The target is 4a-hydroxytetrahydrobiopterin dehydratase from Neobacillus.

Target sequence: MRDKWIERKYMFKDYLQGIQFVSAIGQIAEANQHHPFINVQYKAVTVSLSSWAAKGVTALDIDVAVEFEKTYEQVNHTISSSD

Starting binder sequence: SEEEELRRAEYLLSERFGSETVELIVALIRVMKRRAERRREQGEEDPEPNVIEYRVRDSDGTSTDIEIELSGSSILIRLNGELVMVLPLDSESQ

Modelled complex:
């Protein structure tokens, strides 16, 4: 049973930037075999991280959270139109 | 040095907060320092938020709100609304 978790709400200028972010952090989660709870509410994405086996927050949760922060910066900075 | 500064922050905060909370704060300070370095190198006003907000939630209903703010040449750390630490940014240029 999970006793502790970390939570972060990300705000985006538009919906599709939020979806891009979700896709990107999904790739990170899969690469680390460590998956967050993700809630999407229009331009807001709330992410929660915890480790079930440890019943709390571990170094892995924090390392993944740092990667999510870097991803957020990239999405926020990118006016990417690679199509 | 950055490592010595971060260990001092870790030491001081550990008296009041759990190890996972302190470890998260240290990690977020590194993120914000990197963001500040990027802004200086690029020489531009950056519309990115100057604040990172996390919440450490506990199943007993308690929580710790963590706010890391880049303000001028300093990083401000607030926990549950209280300013607990101010870290200057310019110690890295030497």
């Amino acid at each position: 049973m999970r006793d502790k978790w970390i939570e972060r709400k990300y705000m985006f200028k538009d919906y599709l930037q939020g979806i891009q972010f979700v896709s990107a952090i999904g790739q990170i989660a899969e690469a680390n075999q460590h998956h967050p709870f993700i809630n999407v509410q229009y331009k807001a994405v709330t992410v929660s991280l915890s480790s079930w086996a440890a019943k709390g927050v571990t170094a892995l949760d924090i390392d993944v959270a740092v990667e999510f922060e870097k991803t957020y910066e990239q999405v926020n900075h990118t006016i990417s139109s690679s199509d | 040095s950055e490592e010595e500064e971060l260990r001092r922050a870790e030491y001081l905060l550990s008296e009041r907060f759990g190890s996972e909370t302190v470890e998260l704060i240290v990690a977020l300070i590194r993120v914000m320092k990197r963001r500040a370095e990027r802004r200086r190198e690029q020489g531009e006003e950056d519309p990115e938020p100057n604040v990172i907000e996390y919440r450490v939630r506990d199943s007993d209903g308690t929580s710790t709100d963590i706010e890391i703010e880049l303000s001028g040449s300093s990083i401000l750390i607030r926990l549950n609304g209280e300013l607990v630490m101010v870290l200057p940014l310019d110690s890295e240029s030497q």

All structures and binding effects described here come from computation rather than measurement.

The first variant combines the binder swaps Ala27Gly, Glu48Leu and Ile52Trp. Ala27 and Ile52 only graze the target, while loop residue Glu48 hydrogen-bonds to target His77 near the like-charged Glu73. Against the target, the combination makes for a much worse predicted binder. Leu48 lies against target Tyr72, Glu73 and Asn76, and Trp52 against Glu69, but binder Arg35 loses its salt bridge to Glu73. Glycine may also weaken the binder's second helix.

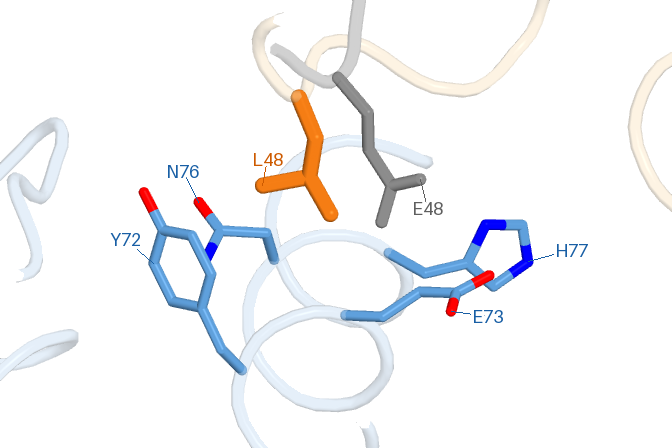
Glu48Leu with target Tyr72, Glu73, Asn76 and His77; close-ups show the old side chain in gray, the new in orange and target residues in blue. Only one of the repeated predictions is pictured each time, with dashes for its possible hydrogen bonds; the text follows the consensus of the predictions, so the two can differ.

Leu24Glu and Glu48Asp come next, again on the starting design. Leu24, in the second helix, packs against target Ile6 and Ile62, and Glu48 contacts target His77. What happens to predicted binding is that it falls sharply. The binder cannot be placed reliably, so its new contacts are unknown. Burying a charge between two isoleucines would plausibly be costly, although the swaps are not tested separately.

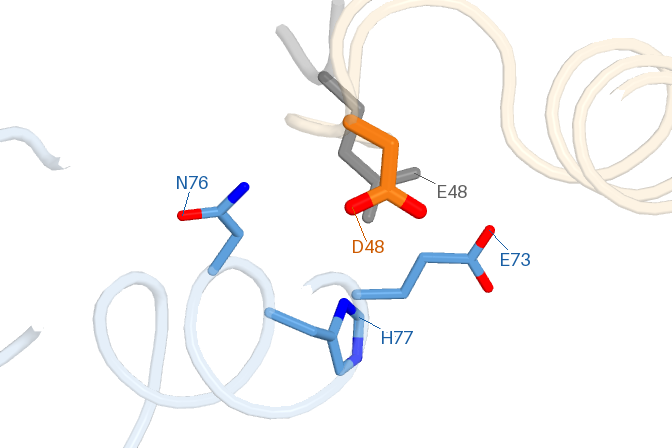
Glu48Asp with target Glu73, Asn76 and His77.

Glu20Trp, Glu48Lys and Arg57Glu remove three interactions: the Glu20 salt bridge to target Lys4, the Glu48 hydrogen bond to target His77, and the Arg57 salt bridge to target Glu7. In this variant, modelled recognition of the target is poorer. Trp20 spreads over target Val57, Thr58, Ala59 and Ile62, Lys48 finds no stable partner, and Glu57 retains backbone pairing. The added packing may not repay the lost polar contacts.

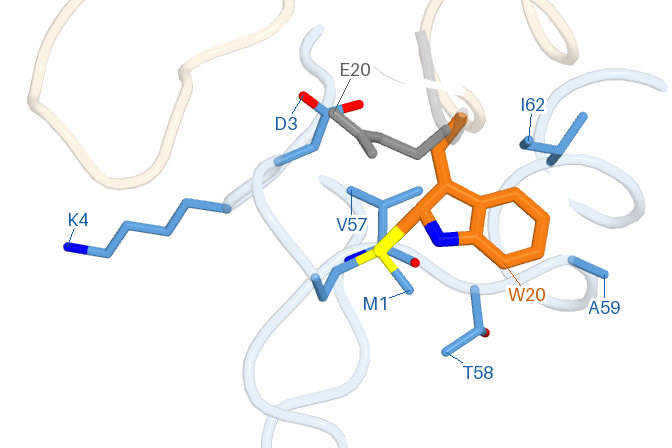
Glu20Trp with target Lys4, Val57, Thr58, Ala59 and Ile62.

Glu20Phe is combined with Ile52Gln and Ser59Arg. Glu20 pairs with target Lys4, Ile52 brushes target Arg8 and Glu69, and Ser59 forms a backbone hydrogen bond with target Asp3. Predicted binding goes down steeply. Phe20 meets target Ile6, Val57, Thr58 and Ile62, and Gln52 meets Arg8, but Arg59 hardly reaches Asp3. Losing both the salt bridge and the backbone bond may loosen this end of the interface.

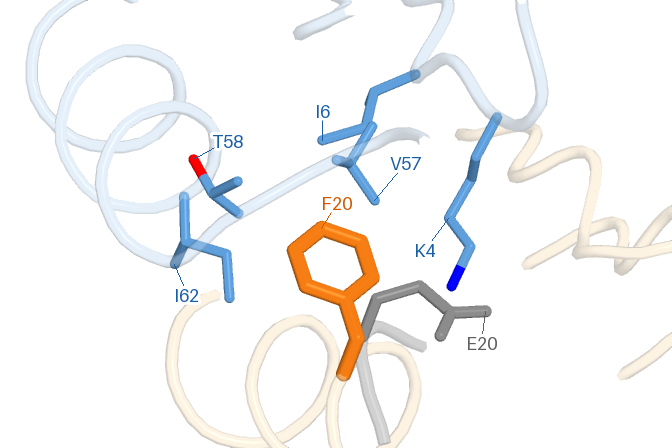
Glu20Phe with target Lys4, Ile6, Val57, Thr58 and Ile62.

Arg34Glu and Glu48Ala each remove a like-charge pairing, Arg34 with target Lys70 and Glu48 with target Glu73. The pair is predicted to be binding-neutral. Glu34 only skims target Lys70 and Ala48 only skims Asn76. Either the Glu48 bond to target His77 matters little, or reduced repulsion offsets its loss.

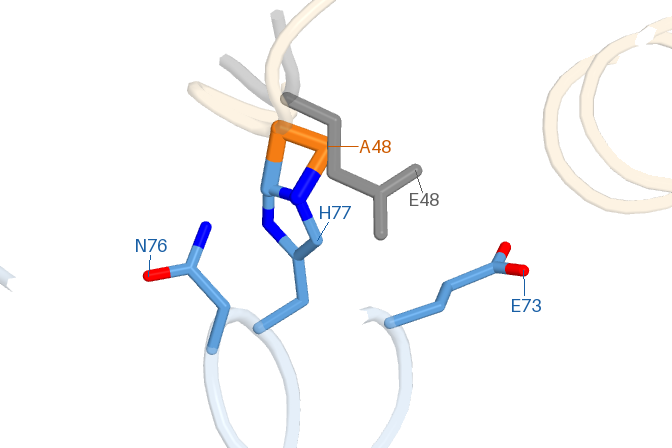
Glu48Ala with target Glu73, Asn76 and His77.

Arg34Glu, beside target Lys70, returns with Ser71Val, at a second-strand position that has no lasting target contact. The computed binding outlook is neutral. Glu34 now forms a salt bridge with Lys70, while Val71 stays clear of the target. This charge pair may be too exposed to water to add much.

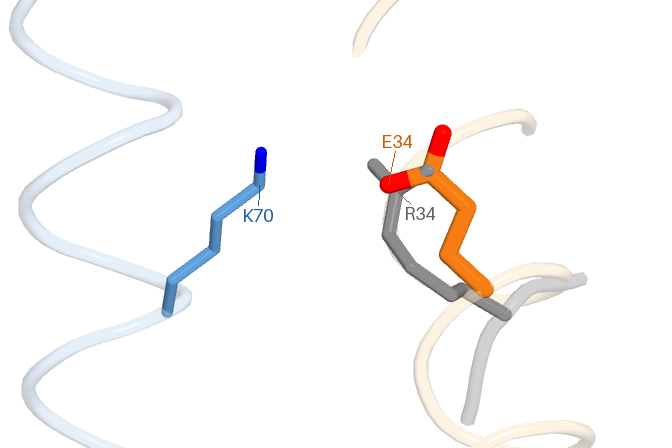
Arg34Glu with target Lys70.

Glu48Ser accompanies Tyr54Phe. Glu48 bonds to target His77, while Tyr54, in the first strand, packs against target Ile6, Arg8, Ala65 and Glu69 and hydrogen-bonds to Glu69. Against the target, these swaps make for an essentially unchanged binder in the prediction. Ser48 makes little contact, and Phe54 keeps its packing with target Arg8, Ala65 and Glu69. Binder Arg55 gains a salt bridge to target Glu7. The ring at 54 appears to matter more than its hydroxyl.

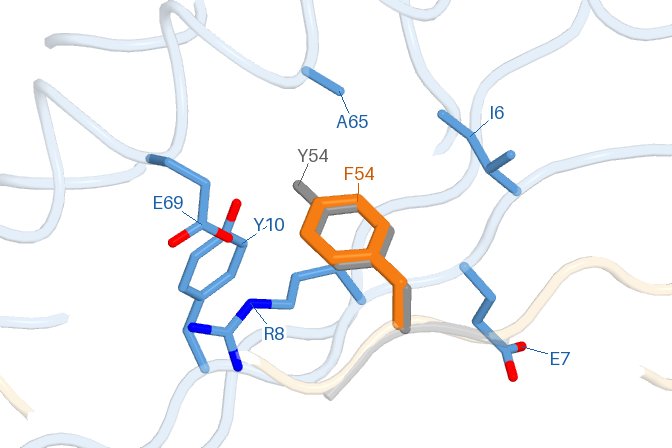
Tyr54Phe with target Ile6, Arg8, Ala65 and Glu69.

Glu53Asp and Tyr54Glu alter neighbouring strand residues. Glu53 lightly touches target Glu7 and Arg8, and Tyr54 lies between the target's strand and helix. Binding is expected to drop substantially. Asp53 gains a hydrogen bond to target Arg8 involving the backbone. Glu54 still meets target Ile6 and Arg8, but loses Ala65 and sits close to Glu69. Exchanging an aromatic ring for a repelled charge probably contributes.

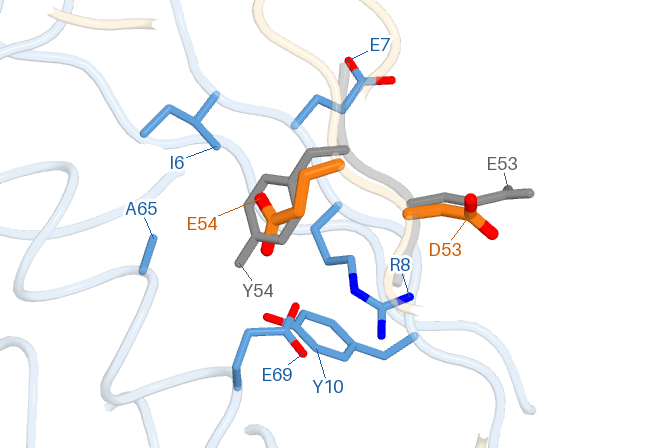
Tyr54Glu and Glu53Asp with target Ile6, Glu7, Arg8, Ala65 and Glu69.

Arg38Ala, Glu48Arg and Asp58Asn change three charged residues. Arg38 forms a salt bridge with target Glu73, both Arg38 and Glu48 bond to target His77, and Asp58 pairs with target Lys4. In this variant, predicted recognition of the target is intact. Ala38 and Arg48 both lose contact, while Asn58 hydrogen-bonds to Lys4. The contacts with His77 therefore seem dispensable.

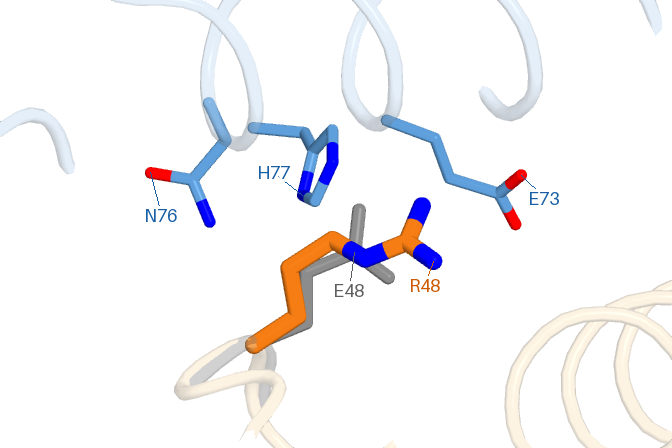
Glu48Arg with target Glu73, Asn76 and His77.

Glu20Tyr, Arg57Tyr and Ser59Lys replace residues that engage target Lys4, Trp5 and Glu7, and Asp3, respectively. Modelled binding stays about where it was. Tyr20 keeps the packing against target Lys4 and Val57, Tyr57 retains its backbone bond to Trp5 and lies against Trp5 and Glu7, and Lys59 meets Lys4. This packing, with a new salt bridge from binder Arg39 to target Glu73, may offset the lost polar contacts.

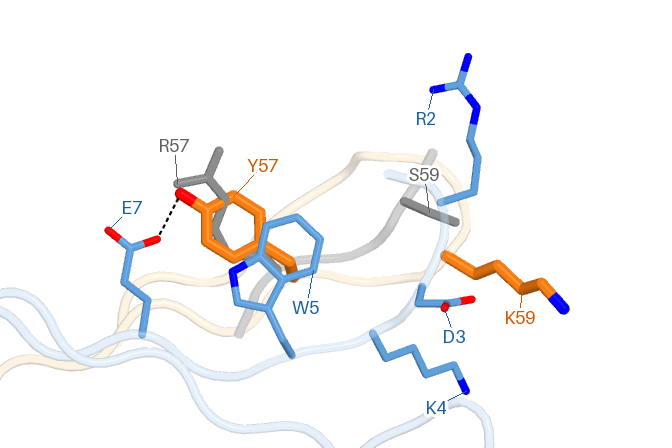
Arg57Tyr and Ser59Lys with target Asp3, Lys4, Trp5 and Glu7.

Pro49Leu is paired with Arg55Thr. Loop residue Pro49 grazes target Tyr72 and Asn76, and Arg55 forms a backbone hydrogen bond with target Glu7. The pair is a predicted gain for binding and becomes the best design so far, on which subsequent variants build. Leu49 settles against target Tyr72, Glu73 and Asn76, Thr55 keeps the backbone bond, and binder Arg35 now also engages target Glu69. Leucine may cover the target helix better and threonine suits a strand, but their contributions cannot be separated.

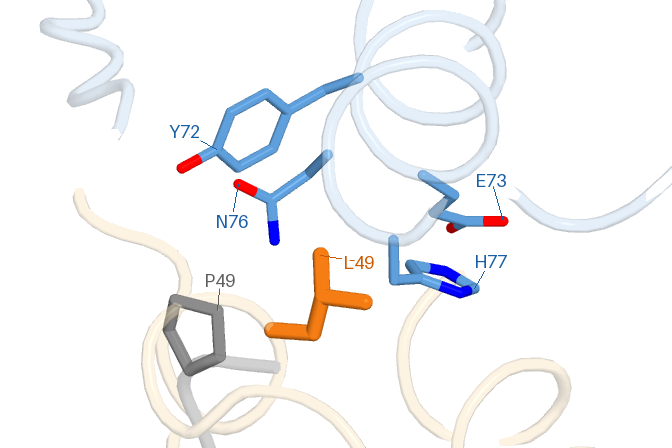
Pro49Leu with target Tyr72, Glu73, Asn76 and His77.

Leu24Val, Arg35Asn and Glu48Met follow. Leu24 contacts target Ile6 and Ile62, Arg35 forms salt bridges with target Glu69 and Glu73, and Glu48 now only brushes target Met11 and Tyr72. The computed binding outlook is negative. Val24 no longer reaches target Ile6, Asn35 hydrogen-bonds to Glu73 but leaves Glu69, and Met48 rests on Lys13. The shorter side chains at 24 and 35 probably span the interface less well.

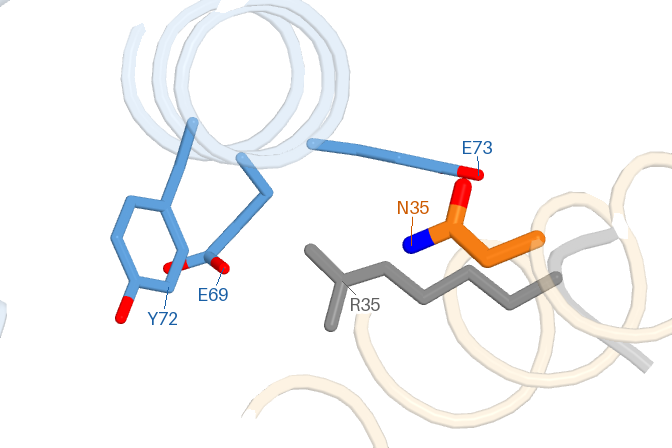
Arg35Asn with target Glu69, Tyr72 and Glu73.

Leu24Tyr and Leu49Gln replace two leucines, one against target Ile6 and Ile62, the other against target Tyr72, Glu73 and Asn76. They make for a far worse predicted binder. Tyr24 adds contact with target Ala65, but binder Tyr54 loses both that contact and its hydrogen bond to target Glu69, which suggests crowding. The polar Gln49 retains only target Tyr72.

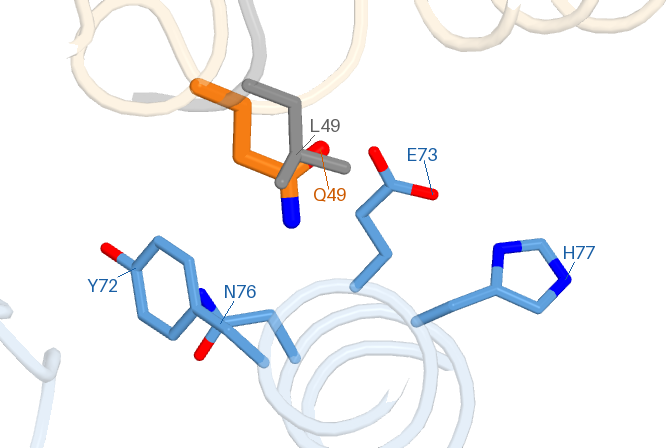
Leu49Gln with target Tyr72, Glu73, Asn76 and His77.

Arg35Lys, Glu48Lys and Ile52Thr are made together. Arg35 bridges target Glu69 and Glu73, Glu48 is barely in contact, and Ile52 now packs against target Glu69. Predicted binding goes down. Lys35 forms neither salt bridge yet remains near the positive target Arg8, Lys48 makes only glancing contacts, and Thr52 turns to Arg8. Lysine may be unable to reproduce arginine's branched hydrogen bonding, despite carrying the same charge.

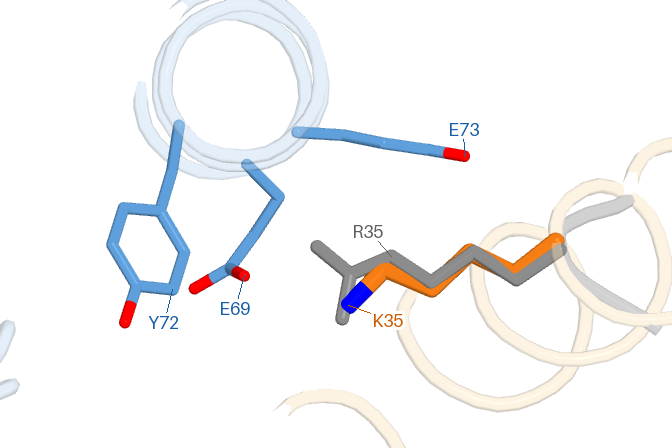
Arg35Lys with target Glu69, Tyr72 and Glu73.

Glu45Thr and Glu48Asp change loop residues that skim target His77, and Met11 and Tyr72, respectively. In this variant, modelled recognition of the target is about the same. Thr45 loses contact and Asp48 just reaches Tyr72, so both positions appear peripheral. Tolerance of Asp48 here points to Leu24Glu as the likelier cause of the second variant's decline, although the background differs.

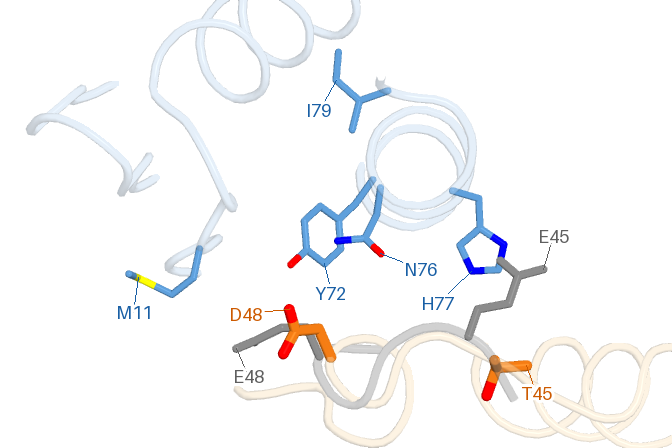
Glu48Asp and Glu45Thr with target Met11, Tyr72, Asn76 and His77.

Arg34Glu and Glu45Thr are combined with Met85Gln. Arg34 now lies against target Lys70 and pairs with target Glu73, Glu45 grazes target His77, and Met85 has no stable target contact. Binding is predicted to stay put. Glu34 and Thr45 touch the target only lightly, and Gln85 remains away from it. With binder Arg35 and Arg38 already serving target Glu73, Arg34 may be redundant.

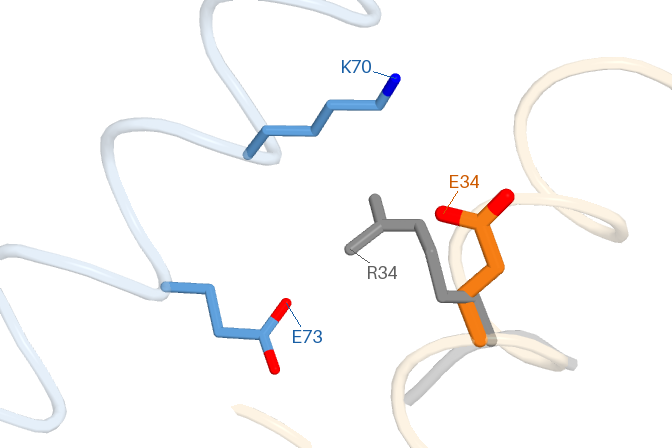
Arg34Glu with target Lys70 and Glu73.

Leu28Glu, Arg38Tyr and Asp58Pro come next. Leu28 brushes target Glu69, while Arg38 and Asp58 form salt bridges with target Glu73 and Lys4. The combination is a large predicted loss for binding. The binder shifts, bringing Glu28 to target Ile6 and Glu7, and Tyr38 to Lys70 and Gln74. Pro58 loses contact, and binder Leu24 leaves target Ile62. A charge near the nonpolar patch and a proline in the pairing strand could each disturb the fit.

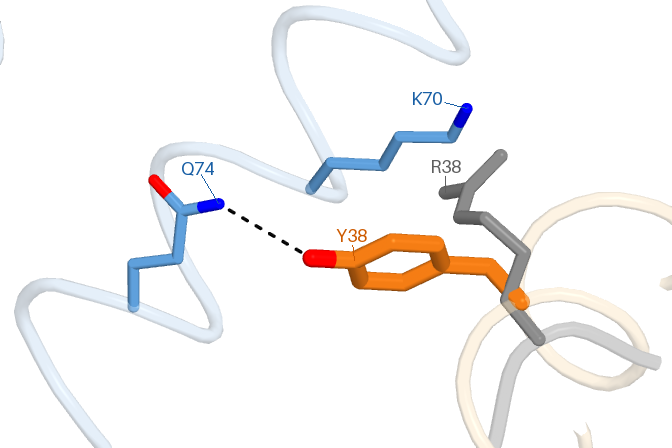
Arg38Tyr with target Lys70 and Gln74, the old binder superposed on the new pose.

Glu20Asp, Tyr54Trp and Ser73Asp are introduced together. Glu20 contacts target Lys4 and Val57, Tyr54 packs against target Ile6, Arg8, Ala65 and Glu69, and Ser73 has no lasting target contact. The computed binding outlook is positive, and all three swaps are kept. Asp20 preserves the Lys4 salt bridge and Asp73 stays off the interface. Trp54 still hydrogen-bonds to target Glu69 and extends its packing to target Glu7, Val47 and Leu49. The larger ring plausibly fills this site better, though no variant isolates it.

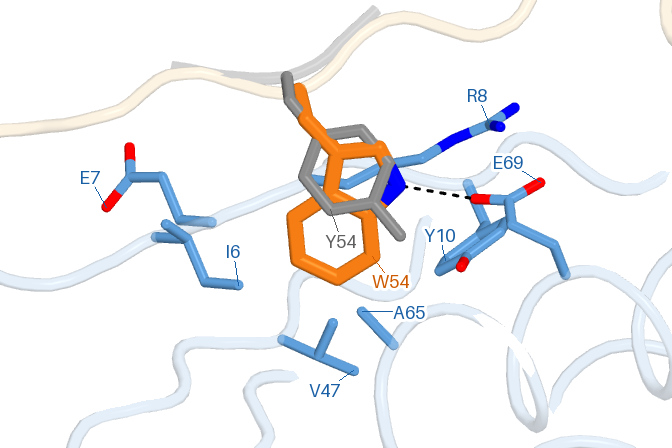
Tyr54Trp with target Ile6, Glu7, Arg8, Val47, Ala65 and Glu69.

This variant is the best overall, carrying Glu20Asp, Pro49Leu, Tyr54Trp, Arg55Thr and Ser73Asp. It is predicted to bind far better than the starting design, with a confidently modelled interface.

Final binder sequence: SEEEELRRAEYLLSERFGSDTVELIVALIRVMKRRAERRREQGEEDPELNVIEWTVRDSDGTSTDIEIELSGDSILIRLNGELVMVLPLDSESQ

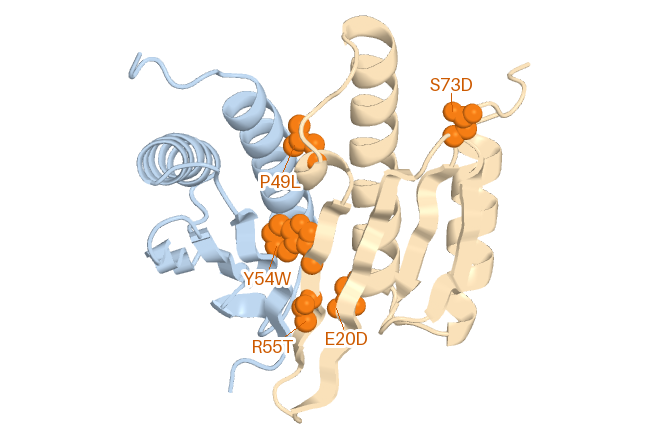
The final complex, with the target pale blue, the binder pale orange and side chains differing from the start as orange spheres.

The predictions favor a binder that pairs its backbone with target Asp3, Trp5 and Glu7, through positions 59, 57 and 55, while also covering the adjacent target helix. Position 54 suits a large aromatic residue between the target's strand and helix, with tryptophan in the best design. Leucine suits position 24, against target Ile6 and Ile62, and position 49, against target Tyr72, Glu73 and Asn76. Arginine at 35 serves target Glu69 and Glu73, and an acidic residue at 20 complements target Lys4, although tyrosine is tolerated there in one combination. Binder positions 34, 45 and 48 appear more permissive.

Because swaps are tested in groups, the features to avoid are inferences. The predictions disfavor designs with an acid at 24, 28 or 54, a smaller or bulkier residue at 24, glutamine at 49, lysine or asparagine at 35, glycine in the contacting helix, or proline in the pairing strand.